# Nanobody variants against UPF0102 protein C809_02548

Target, the bacterial UPF0102 protein C809_02548: MNTRKKGMEYERAAAGYLQRCGVRILEYNYRNRRGEIDLIGKDGEYTVFFEVKYRKDDKKGSPAQAVHFTKQKTICKVADYYRMMHGMGEFAAVRYDVVAIEGENITWYKNAFVHIYT

Starting nanobody (numbered sequentially, not by an antibody scheme): EVQLVESGGGLVQPGRSLTLSCAASGFISDDDAMGWYRQAPGKQRELVAAIIWDDTNYADSVKGRFTISRDNAKNSIYLQMNSLRPEDTALYYCARADLRRFYLYYDYWGQGTQVTVSS

Folding the sequences together gives this model.
């Protein structure tokens, strides 16, 4: 069975939560040869690249611990691609956030990691 | 170094078509982001279309009317512009960015080719 459908359900839940918090969702599952970003949205002046994490256990590590460094590098590279393809200027405000879903709880970690230049 | 030369601009009536070409004199690869920008008098330069690999993106104002394509064998990109409107009047620039570099910006620009759409 393909678990992609299940992951999409969690991404939709995260998107709904973010929208209720004032985020405008720009992309669902933005994907290219370099990887994928779960959600891209607008939060005030920021273009935000979201990683959605589903957790069954009660692990409460830092937001950076929720996304391994290799994944952070991939997200940053895909984000570079997005920024160039959408003509975003070099001073455009960007941010990398994590939305953690633990049982029925959704937690939004702003600035979960900084841009990694590769 | 890459040099970019645009051609194909001109004066056309609304509803007509034009094809812009951008020839590169240096090496370009699939890992280069290529784009068409335009700037109308008194306005900021804006992205019209971009291409990398098989991915394309278009400004909302041109979706369905404009098509970007690339021919790596000829080191060229093209912009097919259909159903032209007066609002498309602008100086059109070809631009290139190498995503292998550390900095996120288009590092090579052409001189531009003028497109004027009027009755």
């Amino acid at each position: 069975m393909n678990t992609r459908k299940k992951g999409m359900e969690y991404e939709r839940a995260a998107a709904g939560y973010l929208q209720r918090c004032g985020v405008r969702i720009l992309e669902y599952n933005y994907r290219n040869r370099r990887g994928e970003i779960d959600l891209i949205g607008k939060d005030g002046e920021y273009t935000v690249f979201f990683e959605v994490k589903y957790r069954k256990d009660d692990k409460k590590g830092s937001p950076a611990q929720a996304v391994h460094f290799t994944k952070q590098k991939t997200i940053c590279k895909v984000a570079d691609y997005y920024r160039m393809m959408h003509g975003m200027g070099e001073f455009a405000a960007v941010r990398y956030d994590v939305v953690a879903i633990e049982g029925e709880n959704i937690t939004w970690y702003k600035n979960a990691f900084v841009h990694i230049y590769t | 170094e890459v040099q970019l030369v645009e051609s194909g601009g001109g004066l056309v009536q609304p509803g007509r078509s034009l094809t812009l070409s951008c020839a590169a004199s240096g090496f370009i690869s699939d890992d280069d982001a290529m784009g068409w920008y335009r700037q109308a008098p008194g306005k900021q330069r804006e992205l019209v279309a971009a291409i990398i690999w098989d991915d394309t993106n278009y400004a909302d104002s041109v979706k369905g009317r404009f098509t970007i394509s690339r021919d790596n064998a000829k080191n060229s990109i093209y912009l097919q512009m259909n159903s032209l409107r007066p609002e498309d009047t602008a100086l059109y620039y070809c631009a290139r960015a190498d995503l292998r570099r550390f900095y996120l910006y288009y590092d090579y620009w052409g001189q531009g080719t003028q497109v004027t759409v009027s009755s």

All structures and outcomes here were predicted by computation, and none was measured in an assay.

## Design 1: tryptophan 53 to leucine, aspartate 55 to serine

In the starting nanobody, the first reference, Trp53 of CDR2 lay against target Asn32, Arg33, Arg34 and Tyr81, while Asp55 grazed target Arg31, Asn32 and Met85. What the pair of mutations did to predicted binding was weaken it. The variant could not be placed reliably. Losing the broad indole surface may have mattered, but neither mutation was tested alone.

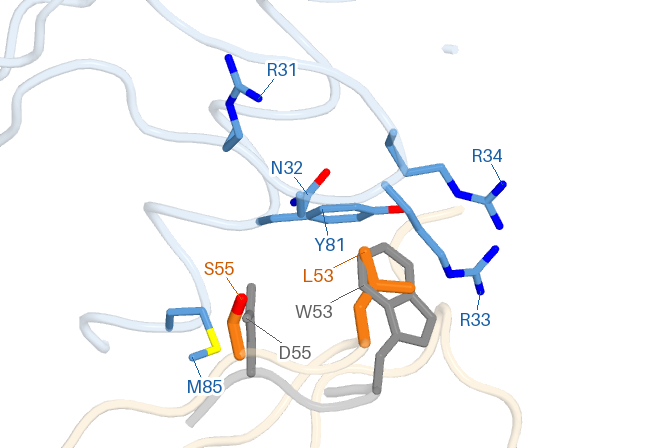
Tryptophan 53 to leucine and aspartate 55 to serine, with old side chains gray, new ones orange, and target residues including Arg33, Arg34 and Tyr81 blue. Here and below, any dashes link polar atoms that lie close in one sampled model; only those that persist from model to model count as bonds in the text.

## Design 2: asparagine 57 to glutamine

Binder Asn57 hydrogen-bonded to the backbone of target Met85 and rested against Met85 and His86. The glutamine variant was predicted to be less able to bind. Its docking was uncertain, though an extra methylene could have pushed the amide out of hydrogen-bonding position.

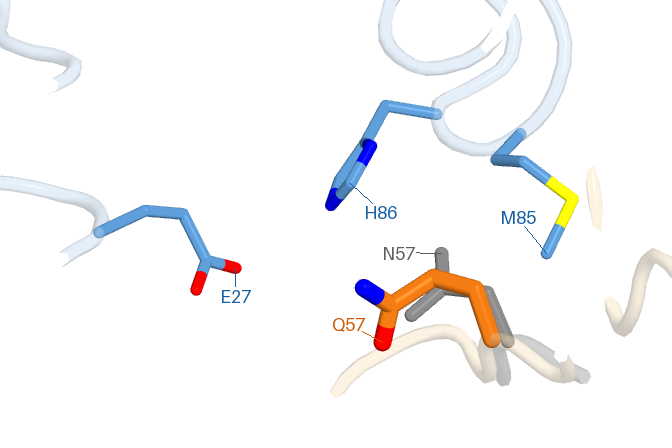
Asparagine 57 to glutamine, with target Glu27, Met85 and His86.

## Design 3: leucine 104 to glycine

The binder lost the side chain of Leu104 in CDR3, which had leaned on target Arg83. What followed for modelled binding was a large enhancement, and this became the reference. Gly104 only brushed target Asp80, Arg83, Met84 and Met88, and binder Asn57 lost contact with target His86. Less bulk or greater backbone freedom probably let the loop settle against the target helix.

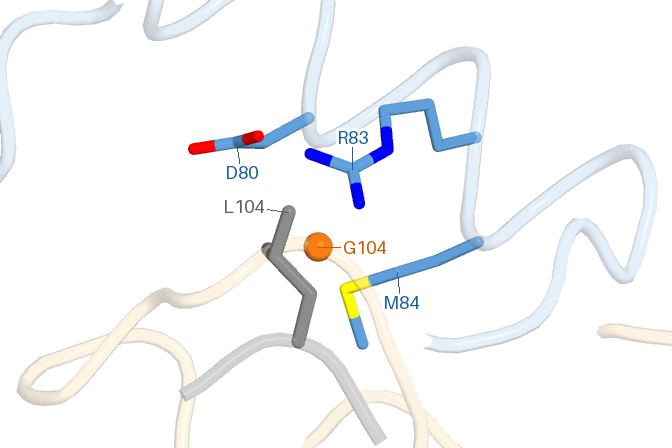
Leucine 104 to glycine, with target Asp80, Arg83 and Met84.

## Design 4: tryptophan 53 to aspartate, phenylalanine 102 to glycine

Binder Trp53 covered target Asn32, Arg33, Arg34 and Tyr81, and Phe102 in CDR3 met target Lys77, Asp80 and Tyr81. The pair was a predicted winner for binding, and both mutations were carried forward. Asp53 lay against target Arg33 in a salt bridge, the Gly102 backbone hydrogen-bonded to target His115, and binder Asp31 regained a salt bridge to target Arg34. Negative charge plausibly suited this arginine-bearing loop, although the gain could not be assigned to either mutation.

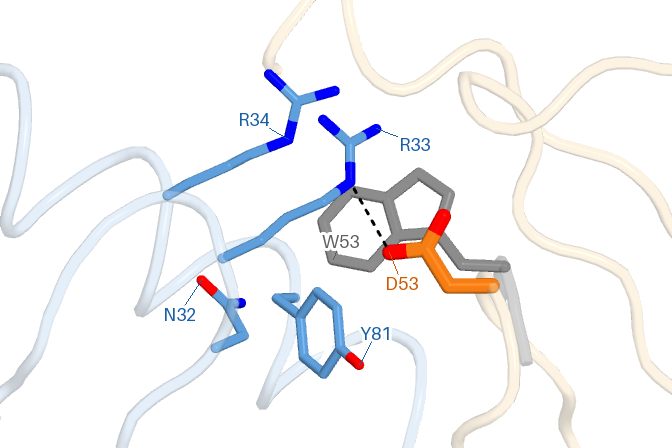
Tryptophan 53 to aspartate, with target Asn32, Arg33, Arg34 and Tyr81.

## Design 5: isoleucine 52 to phenylalanine, alanine 97 to valine

Ile52 in CDR2 sat against target Tyr81 and Met85, and Ala97 in CDR3 skimmed target Met84. Enlarging both weakened computed binding sharply. No dependable complex emerged, so crowding against the helix remained only a guess.

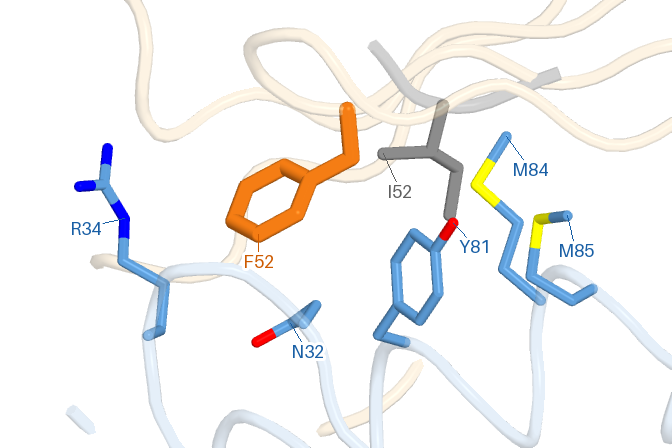
Isoleucine 52 to phenylalanine, with target residues including Tyr81, Met84 and Met85.

## Design 6: isoleucine 52 to leucine

Binder Ile52, nestled against target Tyr81 and Met85, was exchanged for its isomer. The variant was predicted to be far less able to bind. Leu52 touched the same residues, so the contacts did not explain the loss. The site may depend on the beta-branched shape of isoleucine.

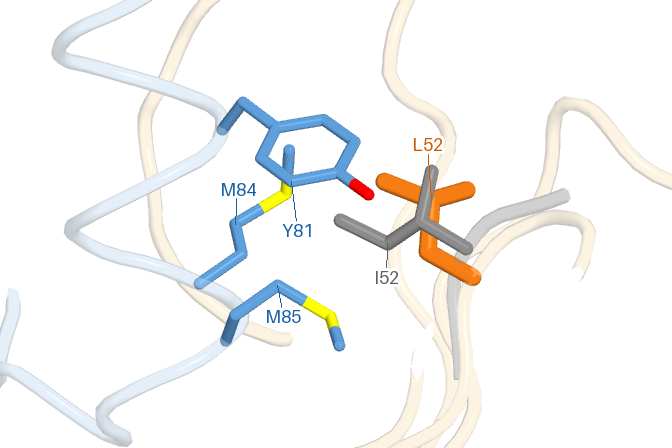
Isoleucine 52 to leucine, with target Tyr81, Met84 and Met85.

## Design 7: asparagine 57 to serine, glycine 102 to isoleucine

The binder was changed at Asn57, hydrogen-bonded to the target Met85 backbone, and at Gly102, whose backbone bonded to target His115. What followed for predicted binding was impairment. Ser57 kept the Met85 interactions. Ile102 lay against target Cys76, Lys77, His115 and Thr118, and its backbone bond moved to Thr118. The added contacts may have come with a displaced loop, but the serine could also have been responsible.

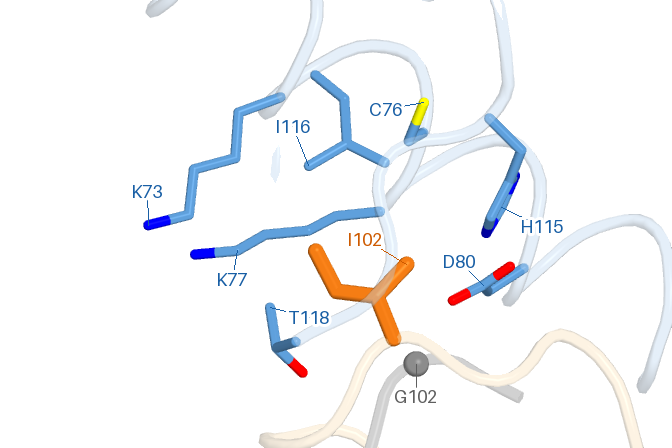
Glycine 102 to isoleucine, with target residues including Cys76, Lys77, His115 and Thr118.

## Design 8: aspartate 31 to threonine, glycine 104 to isoleucine

Asp31 in CDR1 formed salt bridges with target Arg33 and Arg34, while binder Gly104 lightly touched target Asp80, Arg83, Met84 and Met88. This pair was a heavy loser for modelled binding. No trustworthy placement was obtained. Lost charge pairing, renewed bulk at position 104, or both could account for the drop.

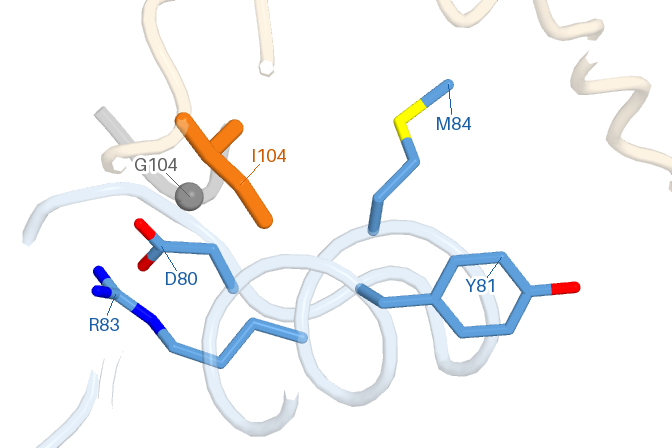
Glycine 104 to isoleucine, with target Asp80, Tyr81, Arg83 and Met84.

## Design 9: tyrosine 105 to phenylalanine

Tyr105 in CDR3 rested on target Gly89 and Glu90. Removing its hydroxyl left predicted binding about as it was, and the reference stood. Phe105 still contacted Glu90, suggesting that the hydroxyl and the Gly89 contact contributed little.

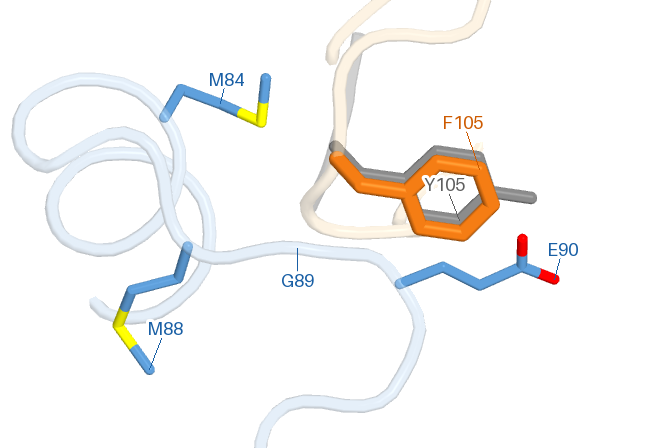
Tyrosine 105 to phenylalanine, with target Met84, Met88, Gly89 and Glu90.

## Design 10: tyrosine 103 to asparagine

Tyr103 in CDR3 made only glancing contact with target Asp80 and Arg83. The asparagine variant was predicted to be about as able to bind, and was not kept. Asn103 grazed the same residues and target Tyr117, as might be expected of a position at the edge of the interface.

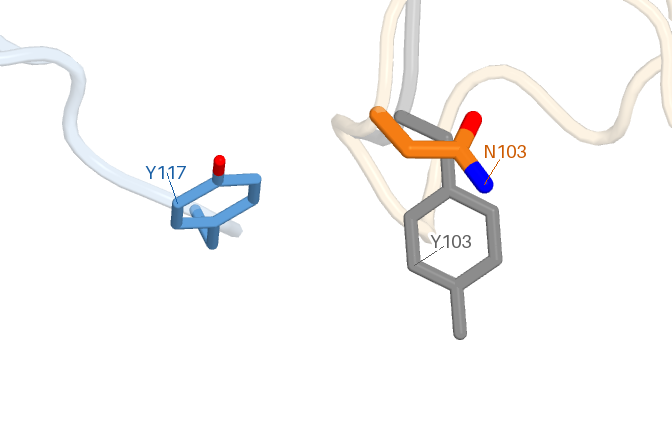
Tyrosine 103 to asparagine, with target Tyr117.

## Design 11: aspartate 53 to tyrosine

The binder's Asp53, salt-bridged to target Arg33, was replaced by a neutral aromatic residue. What followed for computed binding was impairment. Tyr53 still lay against Arg33 but could not pair with its charge, which suggested that the carboxylate was worth more here than a ring.

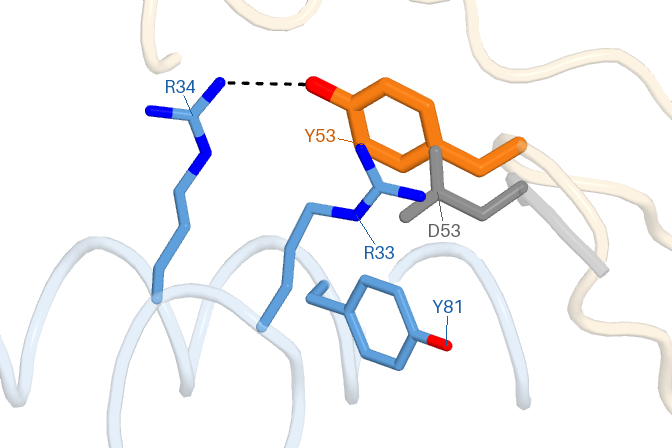
Aspartate 53 to tyrosine, with target Arg33, Arg34 and Tyr81.

## Design 12: glycine 102 to histidine

Binder Gly102 reached target His115 through a backbone hydrogen bond. The mutation was roughly neutral for predicted binding, and glycine stayed. His102 held no persistent contact with the target, so the hydrogen bond appeared dispensable, and glycine did not seem to be required here.

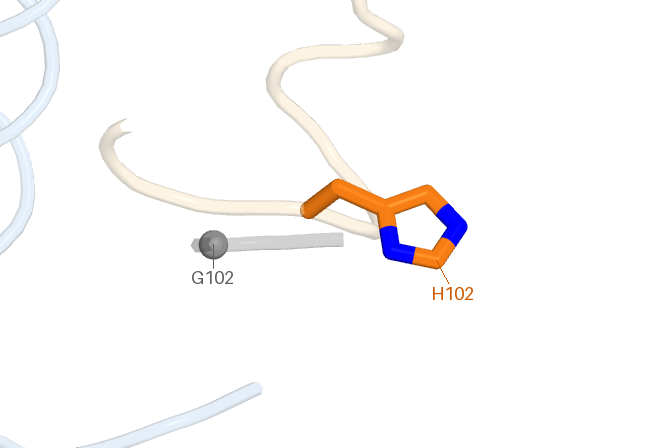
Glycine 102 to histidine, with the old binder laid onto the new pose and no target residue near enough to draw.

## Design 13: alanine 97 to glycine

Binder Ala97 was just within reach of target Met84. What removing its methyl group did to modelled binding was strengthen it, and this design became the reference. Gly97 still only skimmed Met84, but binder Leu99 gained contact with target Asp80. The benefit was probably indirect, through a small adjustment of CDR3.

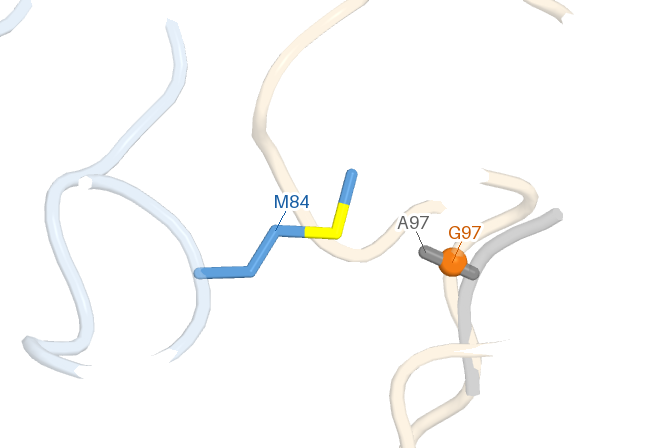
Alanine 97 to glycine, with target Met84.

## Design 14: isoleucine 52 to leucine, glycine 104 to isoleucine

Binder Ile52 contacted target Tyr81 and Met85, and Gly104 brushed target Asp80, Arg83, Met84 and Met88. The double mutation was predicted to leave the binder far less able to bind.

Leu52 kept its partners and added a backbone hydrogen bond to Tyr81, while Ile104 pressed on target Asp80, Arg83 and Glu90. Binder Asp53 also gained packing and a hydrogen bond with target Tyr81, and binder Asn57 reached target His86. However, the backbone bonds from binder Asp30 to target Arg34 and from binder Gly102 to target His115 disappeared, as did the contact of binder Tyr103 with target Tyr117. The interface seemed to have shifted into a poorer fit. Leucine alone had been very costly in design 6, so the share due to Ile104 was unclear.

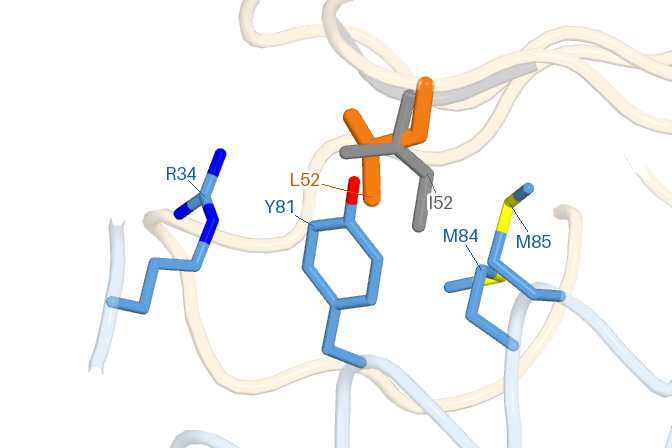
Isoleucine 52 to leucine, with target Arg34, Tyr81, Met84 and Met85.

## Design 15: alanine 50 to leucine, tyrosine 105 to phenylalanine

The binder was changed at Ala50 in CDR2, which abutted target Met85, and at Tyr105, which rested on target Glu90. Severe impairment of predicted binding followed. The complex could not be modelled with confidence. Because Phe105 had been tolerated in design 9, the likelier cause was leucine crowding Met85.

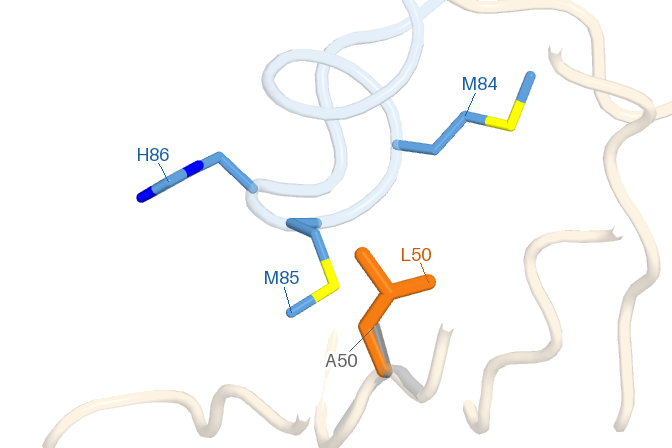
Alanine 50 to leucine, with the variant laid onto the earlier design's pose beside target Met84, Met85 and His86.

## Design 16: tyrosine 103 to valine, tyrosine 105 to histidine

In this reference, binder Tyr103 lay against target Tyr117 and binder Tyr105 against target Glu90. The pair was about neutral for computed binding and was not adopted. Val103 gave up Tyr117 and only grazed target Asp80 and Arg83, while His105 retained Glu90. Both positions again looked permissive.

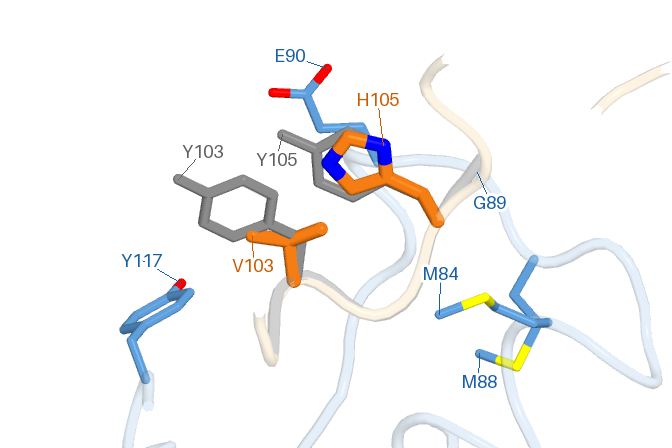
Tyrosine 103 to valine and tyrosine 105 to histidine, with target residues including Glu90 and Tyr117.

## Design 17: leucine 99 to valine

Leu99 in CDR3 spanned target Asp80 and Met84. Shortening it weakened predicted binding. Val99 reached only Met84, and binder Asp30 lost its backbone hydrogen bond to target Arg34. Leucine's length probably helped it cover neighbouring turns of the helix.

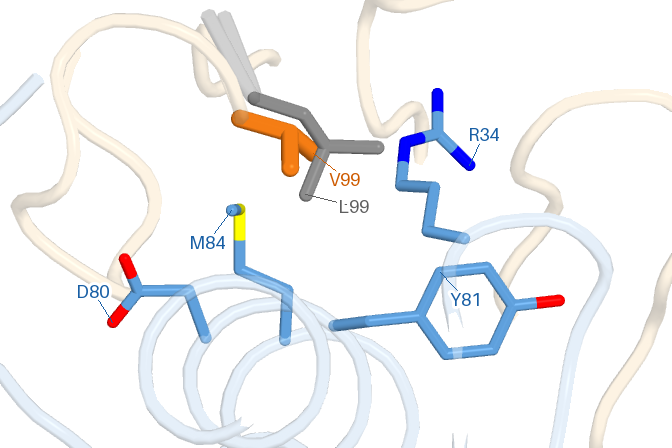
Leucine 99 to valine, with target Arg34, Asp80, Tyr81 and Met84.

## The combined mutations and the target's preferences

Design 13 ranked highest, far above the start, with a confidently predicted interface. It carried tryptophan 53 to aspartate, alanine 97 to glycine, phenylalanine 102 to glycine and leucine 104 to glycine.

Its sequence: EVQLVESGGGLVQPGRSLTLSCAASGFISDDDAMGWYRQAPGKQRELVAAIIDDDTNYADSVKGRFTISRDNAKNSIYLQMNSLRPEDTALYYCARGDLRRGYGYYDYWGQGTQVTVSS

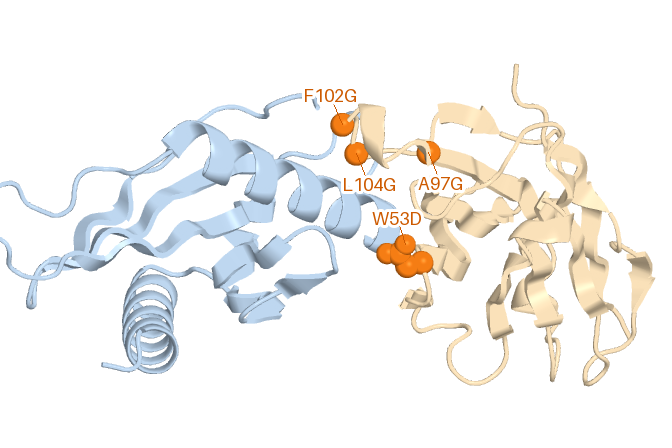
The whole final complex, with the target pale blue, the binder pale orange, and side chains that differ from the start as orange spheres.

The predictions favored a close fit around the target helix bearing Tyr81, Met84 and Met85. On the binder, that meant a small Ala50, isoleucine at 52, the reach of Leu99, and Asn57 bonding to the target backbone. Binder Ala33, Leu47, Asp55 and Tyr106 also contacted this region, although their individual roles were not tested. Opposite target Arg33 and Arg34, the predictions favored acidic side chains, at binder position 53 and probably at 31.

In CDR3 they favored glycine at 97 and 104, while positions 102, 103 and 105 tolerated some variety. The changes to avoid, by these predictions, were reshaping Ile52, lengthening Asn57, shortening Leu99 and giving up the acidic residues facing the arginines. Added bulk at 50 or 104, and possibly at 97, also looked unfavorable, and extra contacts alone did not ensure stronger predicted binding.